# A minibinder at the strand edge of a bacterial SseB domain protein

The target was a bacterial SseB protein N-terminal domain-containing protein, or possibly one domain of it: MGFLKKLFGNVEKANKSEIPAEEIIPPFTNDLAEEADDYWRQMEQNLLINAVKAVGGPDKADRAFMLVNFKPGQETFELYYQVDGKLISWKELDLALVEKIRLQLLPQAPAVARAVNENYEAANVPVISYAMLQLETATMAWFGRKLTTATPEASLSFEELVAGWRVVIEEEIPTHPIDSDTAFPYFEVR

The starting design was a 63-residue minibinder: GGPGTLTFKVIMVKGEKMLNVTYDDGDITARKPFSKEQLKKVAPIILEIDPEADIEKYLKELD

Computed backbone of the complex, before any changes:
Amino acid sequence: MGFLKKLFGNVEKANKSEIPAEEIIPPFTNDLAEEADDYWRQMEQNLLINAVKAVGGPDKADRAFMLVNFKPGQETFELYYQVDGKLISWKELDLALVEKIRLQLLPQAPAVARAVNENYEAANVPVISYAMLQLETATMAWFGRKLTTATPEASLSFEELVAGWRVVIEEEIPTHPIDSDTAFPYFEVR
Amino acid sequence: GGPGTLTFKVIMVKGEKMLNVTYDDGDITARKPFSKEQLKKVAPIILEIDPEADIEKYLKELD
Repeated sequence: MGFLKKLFGNVEKANKSEIPAEEIIPPFTNDLAEEADDYWRQMEQNLLINAVKAVGGPDKADRAFMLVNFKPGQETFELYYQVDGKLISWKELDLALVEKIRLQLLPQAPAVARAVNENYEAANVPVISYAMLQLETATMAWFGRKLTTATPEASLSFEELVAGWRVVIEEEIPTHPIDSDTAFPYFEVR
Repeated sequence: GGPGTLTFKVIMVKGEKMLNVTYDDGDITARKPFSKEQLKKVAPIILEIDPEADIEKYLKELD
């Protein structure tokens, strides 16, 4: 617990209070599941890097935050940037930037969501319902959390998660650029 | 998920060799690249988590 804060900055605490006690399962030794995890980690990074490219590069935002909806037929994202200490939805950017994000990034989220979950389905493990991703451009540090069909919070609607997540981001993310070697954006689902 | 794990990979960031440290517990992924000087500062923390981490190897690779 304390080591994550020392090494990566503040890290979102996982709230697992409703895990059934009778479902103690040993760690999976499933090669397909590990390959799916590797693929997802690559896609997490790609989505965040592409979000930075879409806004015009790392000099255009201090942080990027993306909430991805993986649920079939509802695949999409919400995307915020921190610019000069303020949290801005991608939809509130200049029209040229909004169009760039719409053309370059918006189509990628459904394709990534489907491809990632096809891997988890093939591995016979829980699929992702939502993912919350963030990147600090000055350090290239990034953080991701996935909520799977086994995660109680995944039953929330996308709108509820976006609203709750925005509150957490605004309360916990510094309002100024952080130069700290230990600074790391994080969040918690509420 | 089980207990979290740390993994290490030397990467290039803006023309500088850095040690990319990844934490993953199946729920949370956290990743941060560290310069050689930053690695020296956090090495005790890394060793507290993973006493078998070969920090000396990575310090040499970052030269």

The site had two main parts. The binder's third strand paired with the target strand running from Met140 to Lys146, laying Thr29 and Arg31 against target Trp142. Nearby, helical target residues Phe3, Leu4, Leu7 and Phe8 formed a hydrophobic patch, covered by the binder's sheet and first helix. Binder Asp24 and Asp27 added salt bridges to target Arg41 and Arg145, respectively.

Every structure and every effect on binding described here came from computation, not from experiment.

## The paired strand and its flanks

The first step combined Asp24Ser, in the binder's second strand, with Thr29Ile, in its third, and underperformed the start in silico. The variant could not be placed reliably on the target. Serine lacked the charge that had paired with target Arg41, and isoleucine replaced a hydroxyl with hydrocarbon beside target Trp142, so either could have been responsible.

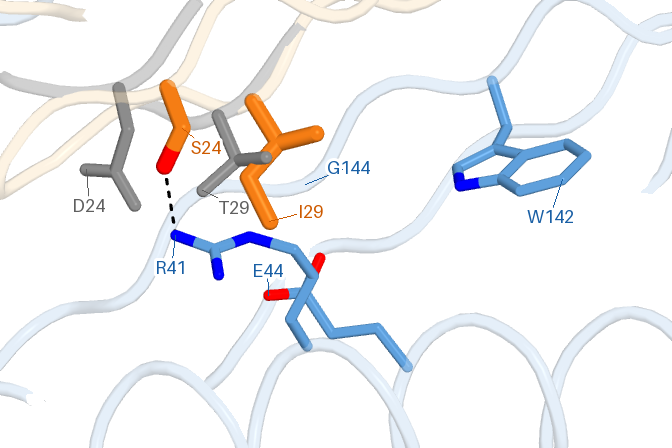
Thr29Ile and Asp24Ser near target Arg41, Glu44 and Trp142, with old side chains gray, new ones orange and target residues blue. In every panel, a dashed line is a polar contact in that particular model; only those that persist from model to model count as bonds in the text.

With Tyr23Asn and Arg31Gln, the design was expected to be a weaker binder, and the start remained the running best. No dependable pose emerged. Binder Tyr23 had covered target Phe3, Leu4 and Phe8, which a small, polar asparagine would do poorly, but its effect could not be separated from the change beside target Trp142.

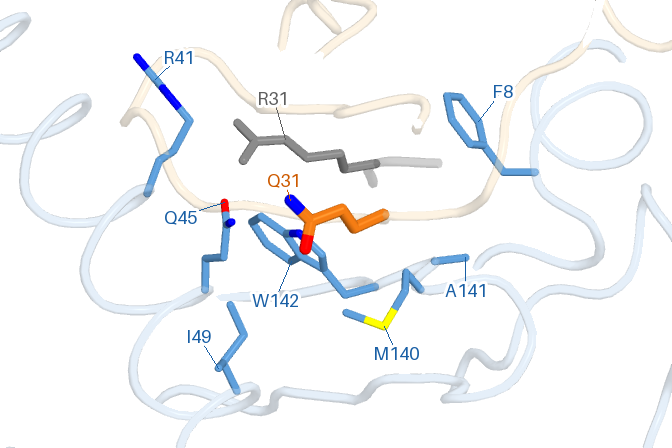
Arg31Gln, laid onto the earlier design's pose, near target Arg41, Gln45 and Trp142.

Next came Val13Phe in the first strand and Ile45Val in the first helix, which outperformed the start in silico and became the running best. Where valine had only grazed target Met140, phenylalanine rested against both Thr139 and Met140. Binder Val45 met target Phe3 and Leu7 as well as Lys6. Elsewhere, binder Lys14 gained a hydrogen bond to the backbone of target Ala138, while binder Ile46 left target Leu7. Better hydrophobic coverage at either substituted position could explain the gain.

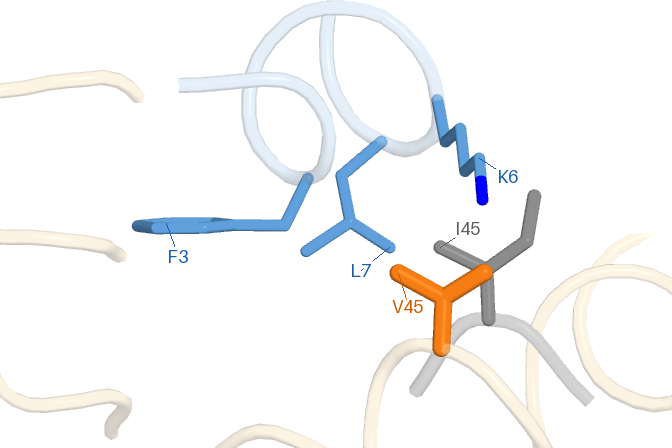
Ile45Val beside target Phe3, Lys6 and Leu7.

Arg31Met, on its own, came out about level with the running best in silico and was not kept. Arginine had hydrogen-bonded to target Gln45 while sitting near the like charge of target Arg41. Methionine shed both interactions and held on to target Trp142 in a shifted pose. Removing the positive charge was apparently not enough.

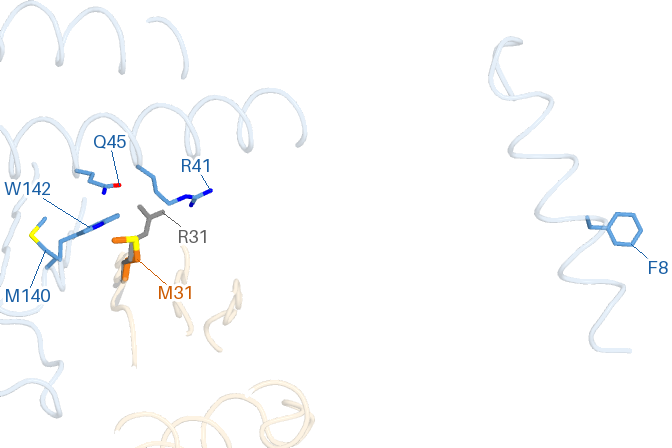
Arg31Met among target Arg41, Gln45 and Trp142.

Thr29Lys gave what was expected to be a weaker binder, so threonine stayed. In the running best it had nestled against target Arg41 and Trp142. The variant's placement was uncertain, but a long, positive side chain would plausibly be unwelcome so near that arginine.

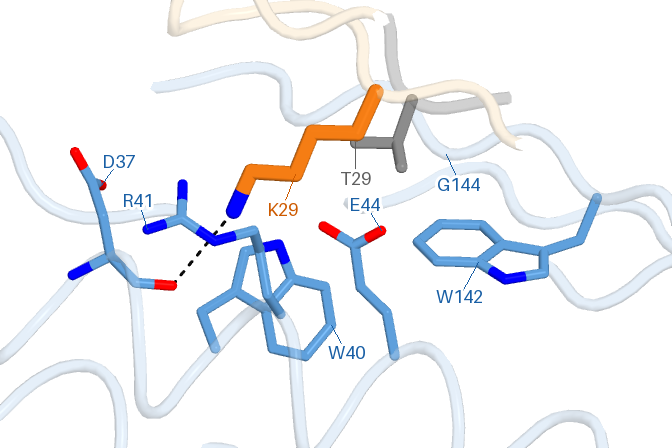
Thr29Lys near target Asp37, Arg41, Glu44 and Trp142.

Arg31Ser outperformed the running best in silico by a wide margin and was carried forward. Serine kept the packing and backbone hydrogen bond with target Trp142, while giving up the bond to target Gln45 and the repulsion from target Arg41. Methionine had done the same without benefit, so the contacts alone did not explain the gain. Perhaps a small side chain let the paired strands settle together more easily.

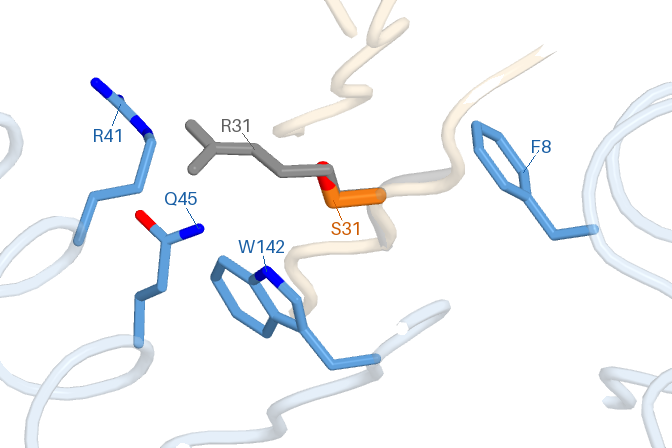
Arg31Ser with target Phe8, Arg41, Gln45 and Trp142.

## Around target Phe8 and Trp142

Ala30Ile, in the binder's third strand, underperformed heavily in silico and was dropped. Alanine had rested on target Phe8, whereas isoleucine also reached target Leu4, Val11, Phe143 and Phe184. More hydrophobic contact might sound attractive, but a larger side chain in a tight space may have strained the strand pairing.

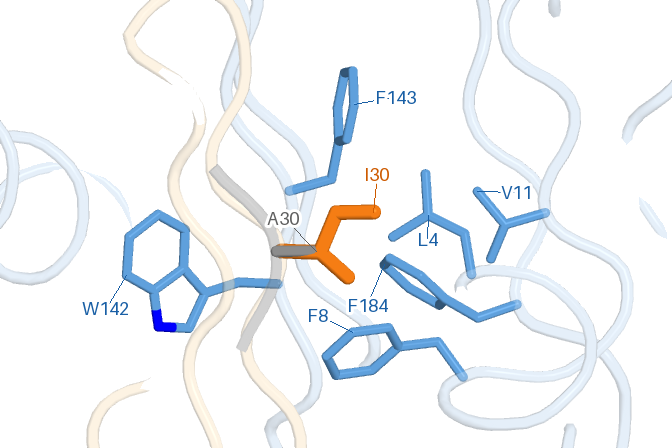
Ala30Ile among target Leu4, Phe8, Val11, Phe143 and Phe184.

The following step paired Ala30Glu with Lys32Val and was expected to yield a much weaker binder. It had no trustworthy pose and was set aside. Glutamate would have pushed a charge toward target Phe8, while valine would have shortened a side chain that lay along target Phe8 and Ala141.

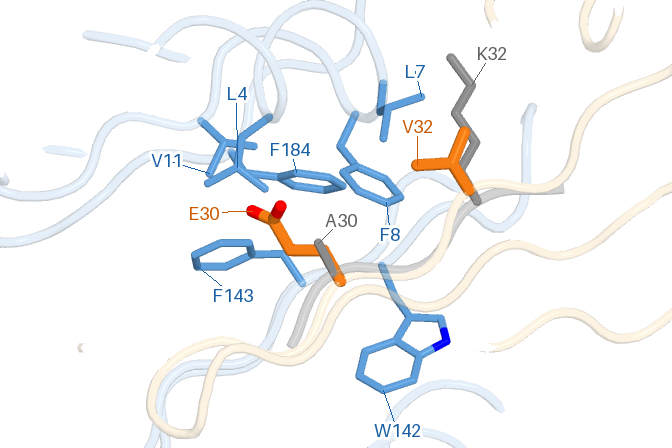
Lys32Val and Ala30Glu, laid onto the earlier design's pose, near target Leu7, Phe8 and Phe143.

Together, Phe13Val and Pro33Val greatly underperformed the running best in silico, and neither was retained. Binder position 13 lost its hold on target Thr139 and Met140. Val33 leaned on that methionine, which proline had only brushed, and binder Ser31 gained a hydrogen bond to target Trp142. Lost coverage at position 13 was a plausible cost, as was the loss of proline's rigidity.

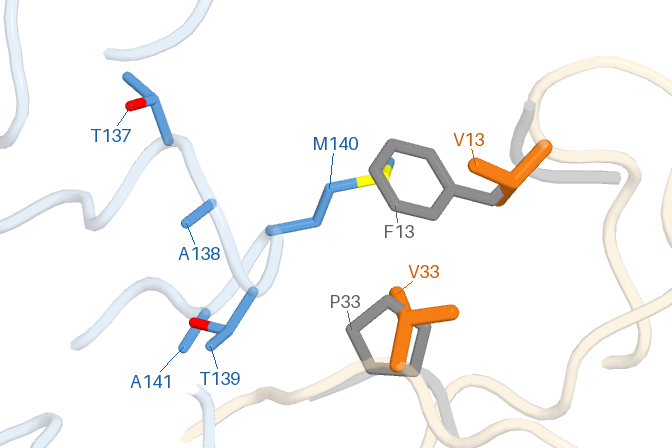
Phe13Val and Pro33Val beside target Thr139, Met140 and Ala141.

A design carrying Pro3Thr, Lys14Tyr and Ala30Thr was expected to be a far weaker binder and went no further. Binder position 3 made no lasting contact either way, and Tyr14 traded the bond to target Ala138 for glancing contact with target Pro58 and Met140. Thr30 reached beyond target Phe8 to Val11 and Phe143 and bonded to the Trp142 backbone. The pose shifted, and binder Thr29 lost a hydrogen bond to target Glu44. Crowding at position 30 was one possible cause.

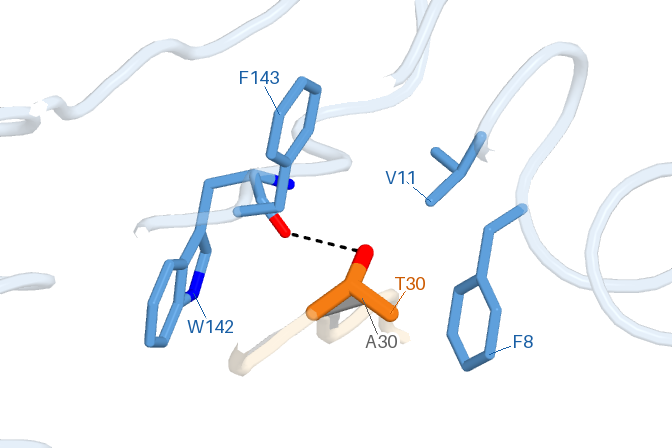
Ala30Thr with target Phe8, Val11, Trp142 and Phe143.

Ala30Leu, Pro33Leu and Phe34Glu, all in the third strand, underperformed severely in silico and were discarded. No convincing arrangement of the complex was found. Leucine added bulk facing target Phe8, and glutamate put a charge where binder Phe34 had covered target Leu7, but the blame could not be divided among the three substitutions.

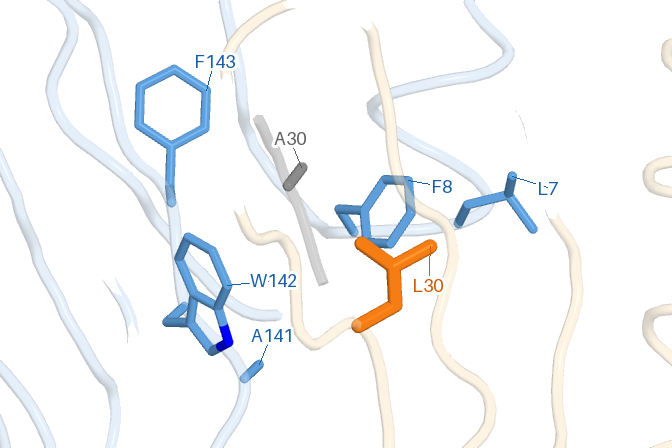
Ala30Leu, laid onto the earlier design's pose, near target Leu7, Phe8 and Phe143.

Ala30Val alone was expected to make a much weaker binder, so alanine remained. Valine kept the contact with target Phe8 and added Val11 and Phe143. Even this modest enlargement was costly, suggesting that the position had room for little more than a methyl group.

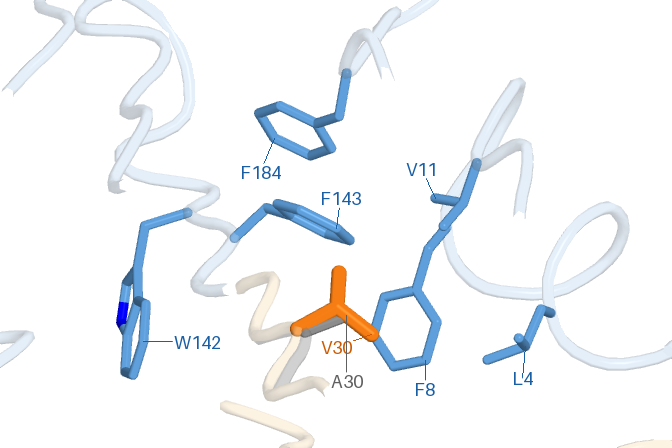
Ala30Val facing target Phe8, Val11 and Phe143.

One residue along, Ser31Phe underperformed in silico, leaving serine in place. The ring preserved the contacts with target Trp142 and added packing against target Gln45, but binder Asp25 lost its salt bridge to target Lys13. Taken with arginine and methionine, this pointed to a preference for a small residue at position 31.

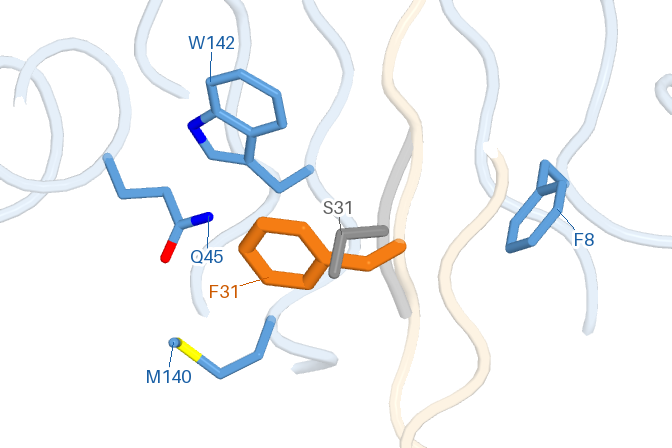
Ser31Phe beside target Gln45, Met140 and Trp142.

## Target Arg41 and the helical patch

The next step brought Gly2Ser, Thr7Phe and Phe13Leu, and the result outperformed the running best in silico and replaced it. Binder position 2 had no stable contact before or after. In the first strand, Phe7 reached target Arg41, which threonine had not, and binder Asp24 now packed against that arginine too. Leu13 kept target Met140 but let go of Thr139. An aromatic ring against arginine was an appealing explanation, although no variant isolated it.

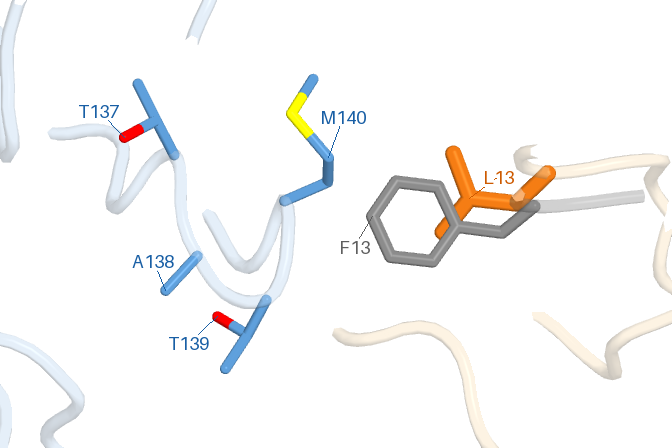
Phe13Leu near target Ala138, Thr139 and Met140.

Thr29Leu, Lys32Leu and Val42Gln produced what was expected to be a far weaker binder, and none was adopted. Its binding geometry remained unresolved. Leucine could not reproduce the hydrogen bond from binder Thr29 to target Glu44, and glutamine brought a polar group to a position that had covered target Leu7. Replacing binder Lys32 beside target Phe8 may also have mattered.

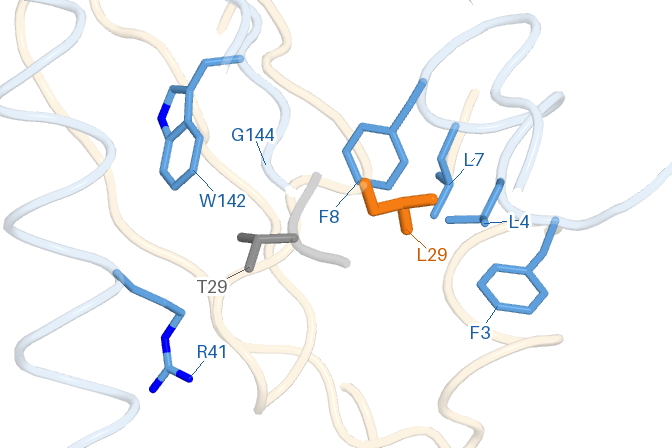
Thr29Leu, laid onto the earlier design's pose, near target Arg41, Trp142 and Gly144.

With Phe7Trp, Phe34Leu and Val45Ile, the design underperformed in silico, and the running best stood. Trp7 still lay against target Arg41, but Leu34 no longer held target Leu7, and Ile45 kept target Lys6 and Leu7 while losing Phe3. Thinner coverage of the helical patch may have outweighed a new hydrogen bond from binder Lys32 to the backbone of target Ser180.

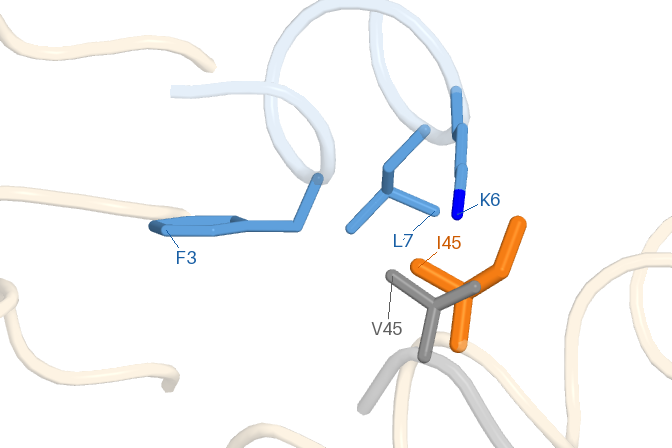
Val45Ile against target Phe3, Lys6 and Leu7.

The single substitution Thr29His underperformed sharply in silico and was rejected. Histidine preserved the hydrogen bonds to target Glu44 and Gly144 and the contact with Trp142, but it packed against target Glu44 in place of Arg41. Hydrogen bonding evidently did not suffice, and threonine's compact, strand-favoring shape probably counted as well.

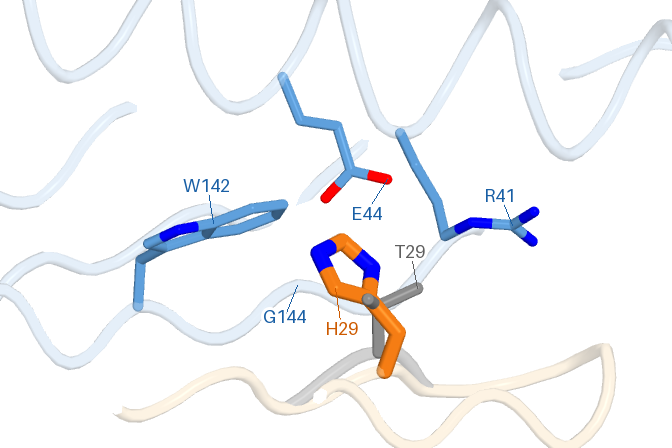
Thr29His among target Arg41, Glu44, Trp142 and Gly144.

Val21Phe, in the second strand, together with Val45Ile was expected to give a weaker binder, and the pair was not kept. Phe21 pressed on target Leu7 and Phe8, where valine had scarcely reached Phe8, and Ile45 retained the same partners as Val45. Binder Asp25 lost its salt bridge to target Lys13. The added bulk may have disturbed the fit, though the contacts did not show which substitution was responsible.

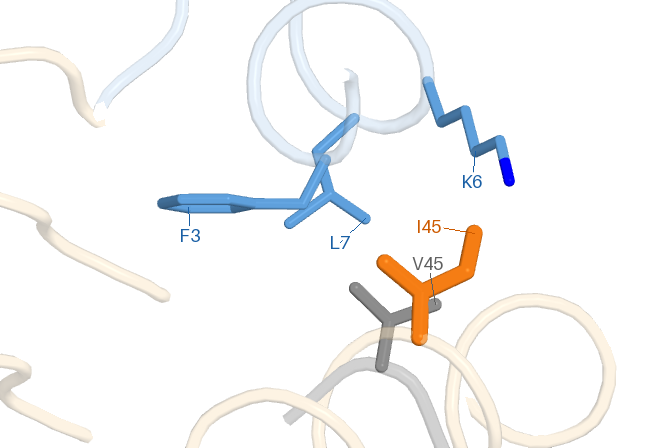
Val45Ile alongside target Phe3, Lys6 and Leu7.

## The interface as a whole

The best design overall carried Gly2Ser, Thr7Phe, Val13Leu, Arg31Ser and Ile45Val: GSPGTLFFKVIMLKGEKMLNVTYDDGDITASKPFSKEQLKKVAPVILEIDPEADIEKYLKELD

It was expected to be a far stronger binder than the start, and its interface was predicted with confidence.

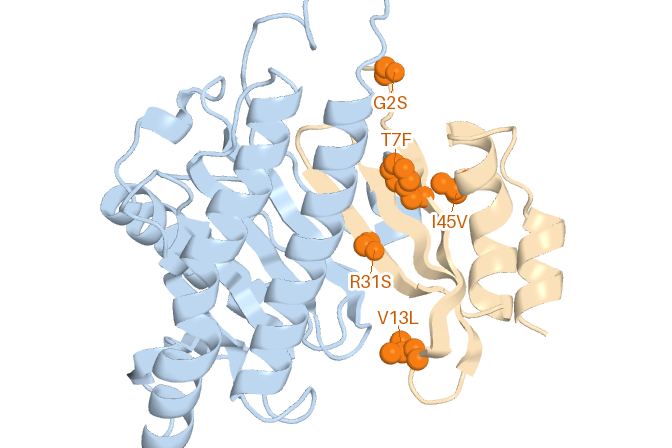
The whole final complex, with the target pale blue, the binder pale orange and side chains that differ from the start as orange spheres.

The predictions favored a binder strand paired with the backbone of target Trp142 and Gly144, with compact side chains at its center. That meant threonine at binder position 29, which could both pack and hydrogen-bond, alanine at 30 and serine at 31.

Around that center, they favored hydrophobic coverage. Binder Tyr23, Phe34, Val42, Val45 and Ile49 covered the helical patch, leucine or phenylalanine at position 13 met target Met140, and Phe7 lay against target Arg41, though these preferences rested on combined substitutions or on contacts alone. Binder Asp24, Asp25 and Asp27 complemented target Arg41, Lys13 and Arg145, respectively.

The predictions argued against positive charge near target Arg41, large residues at binder position 31 and, more tentatively, polar groups over the helical patch. Above all, they disfavored enlarging Ala30, where even variants that touched more of the target fared far worse.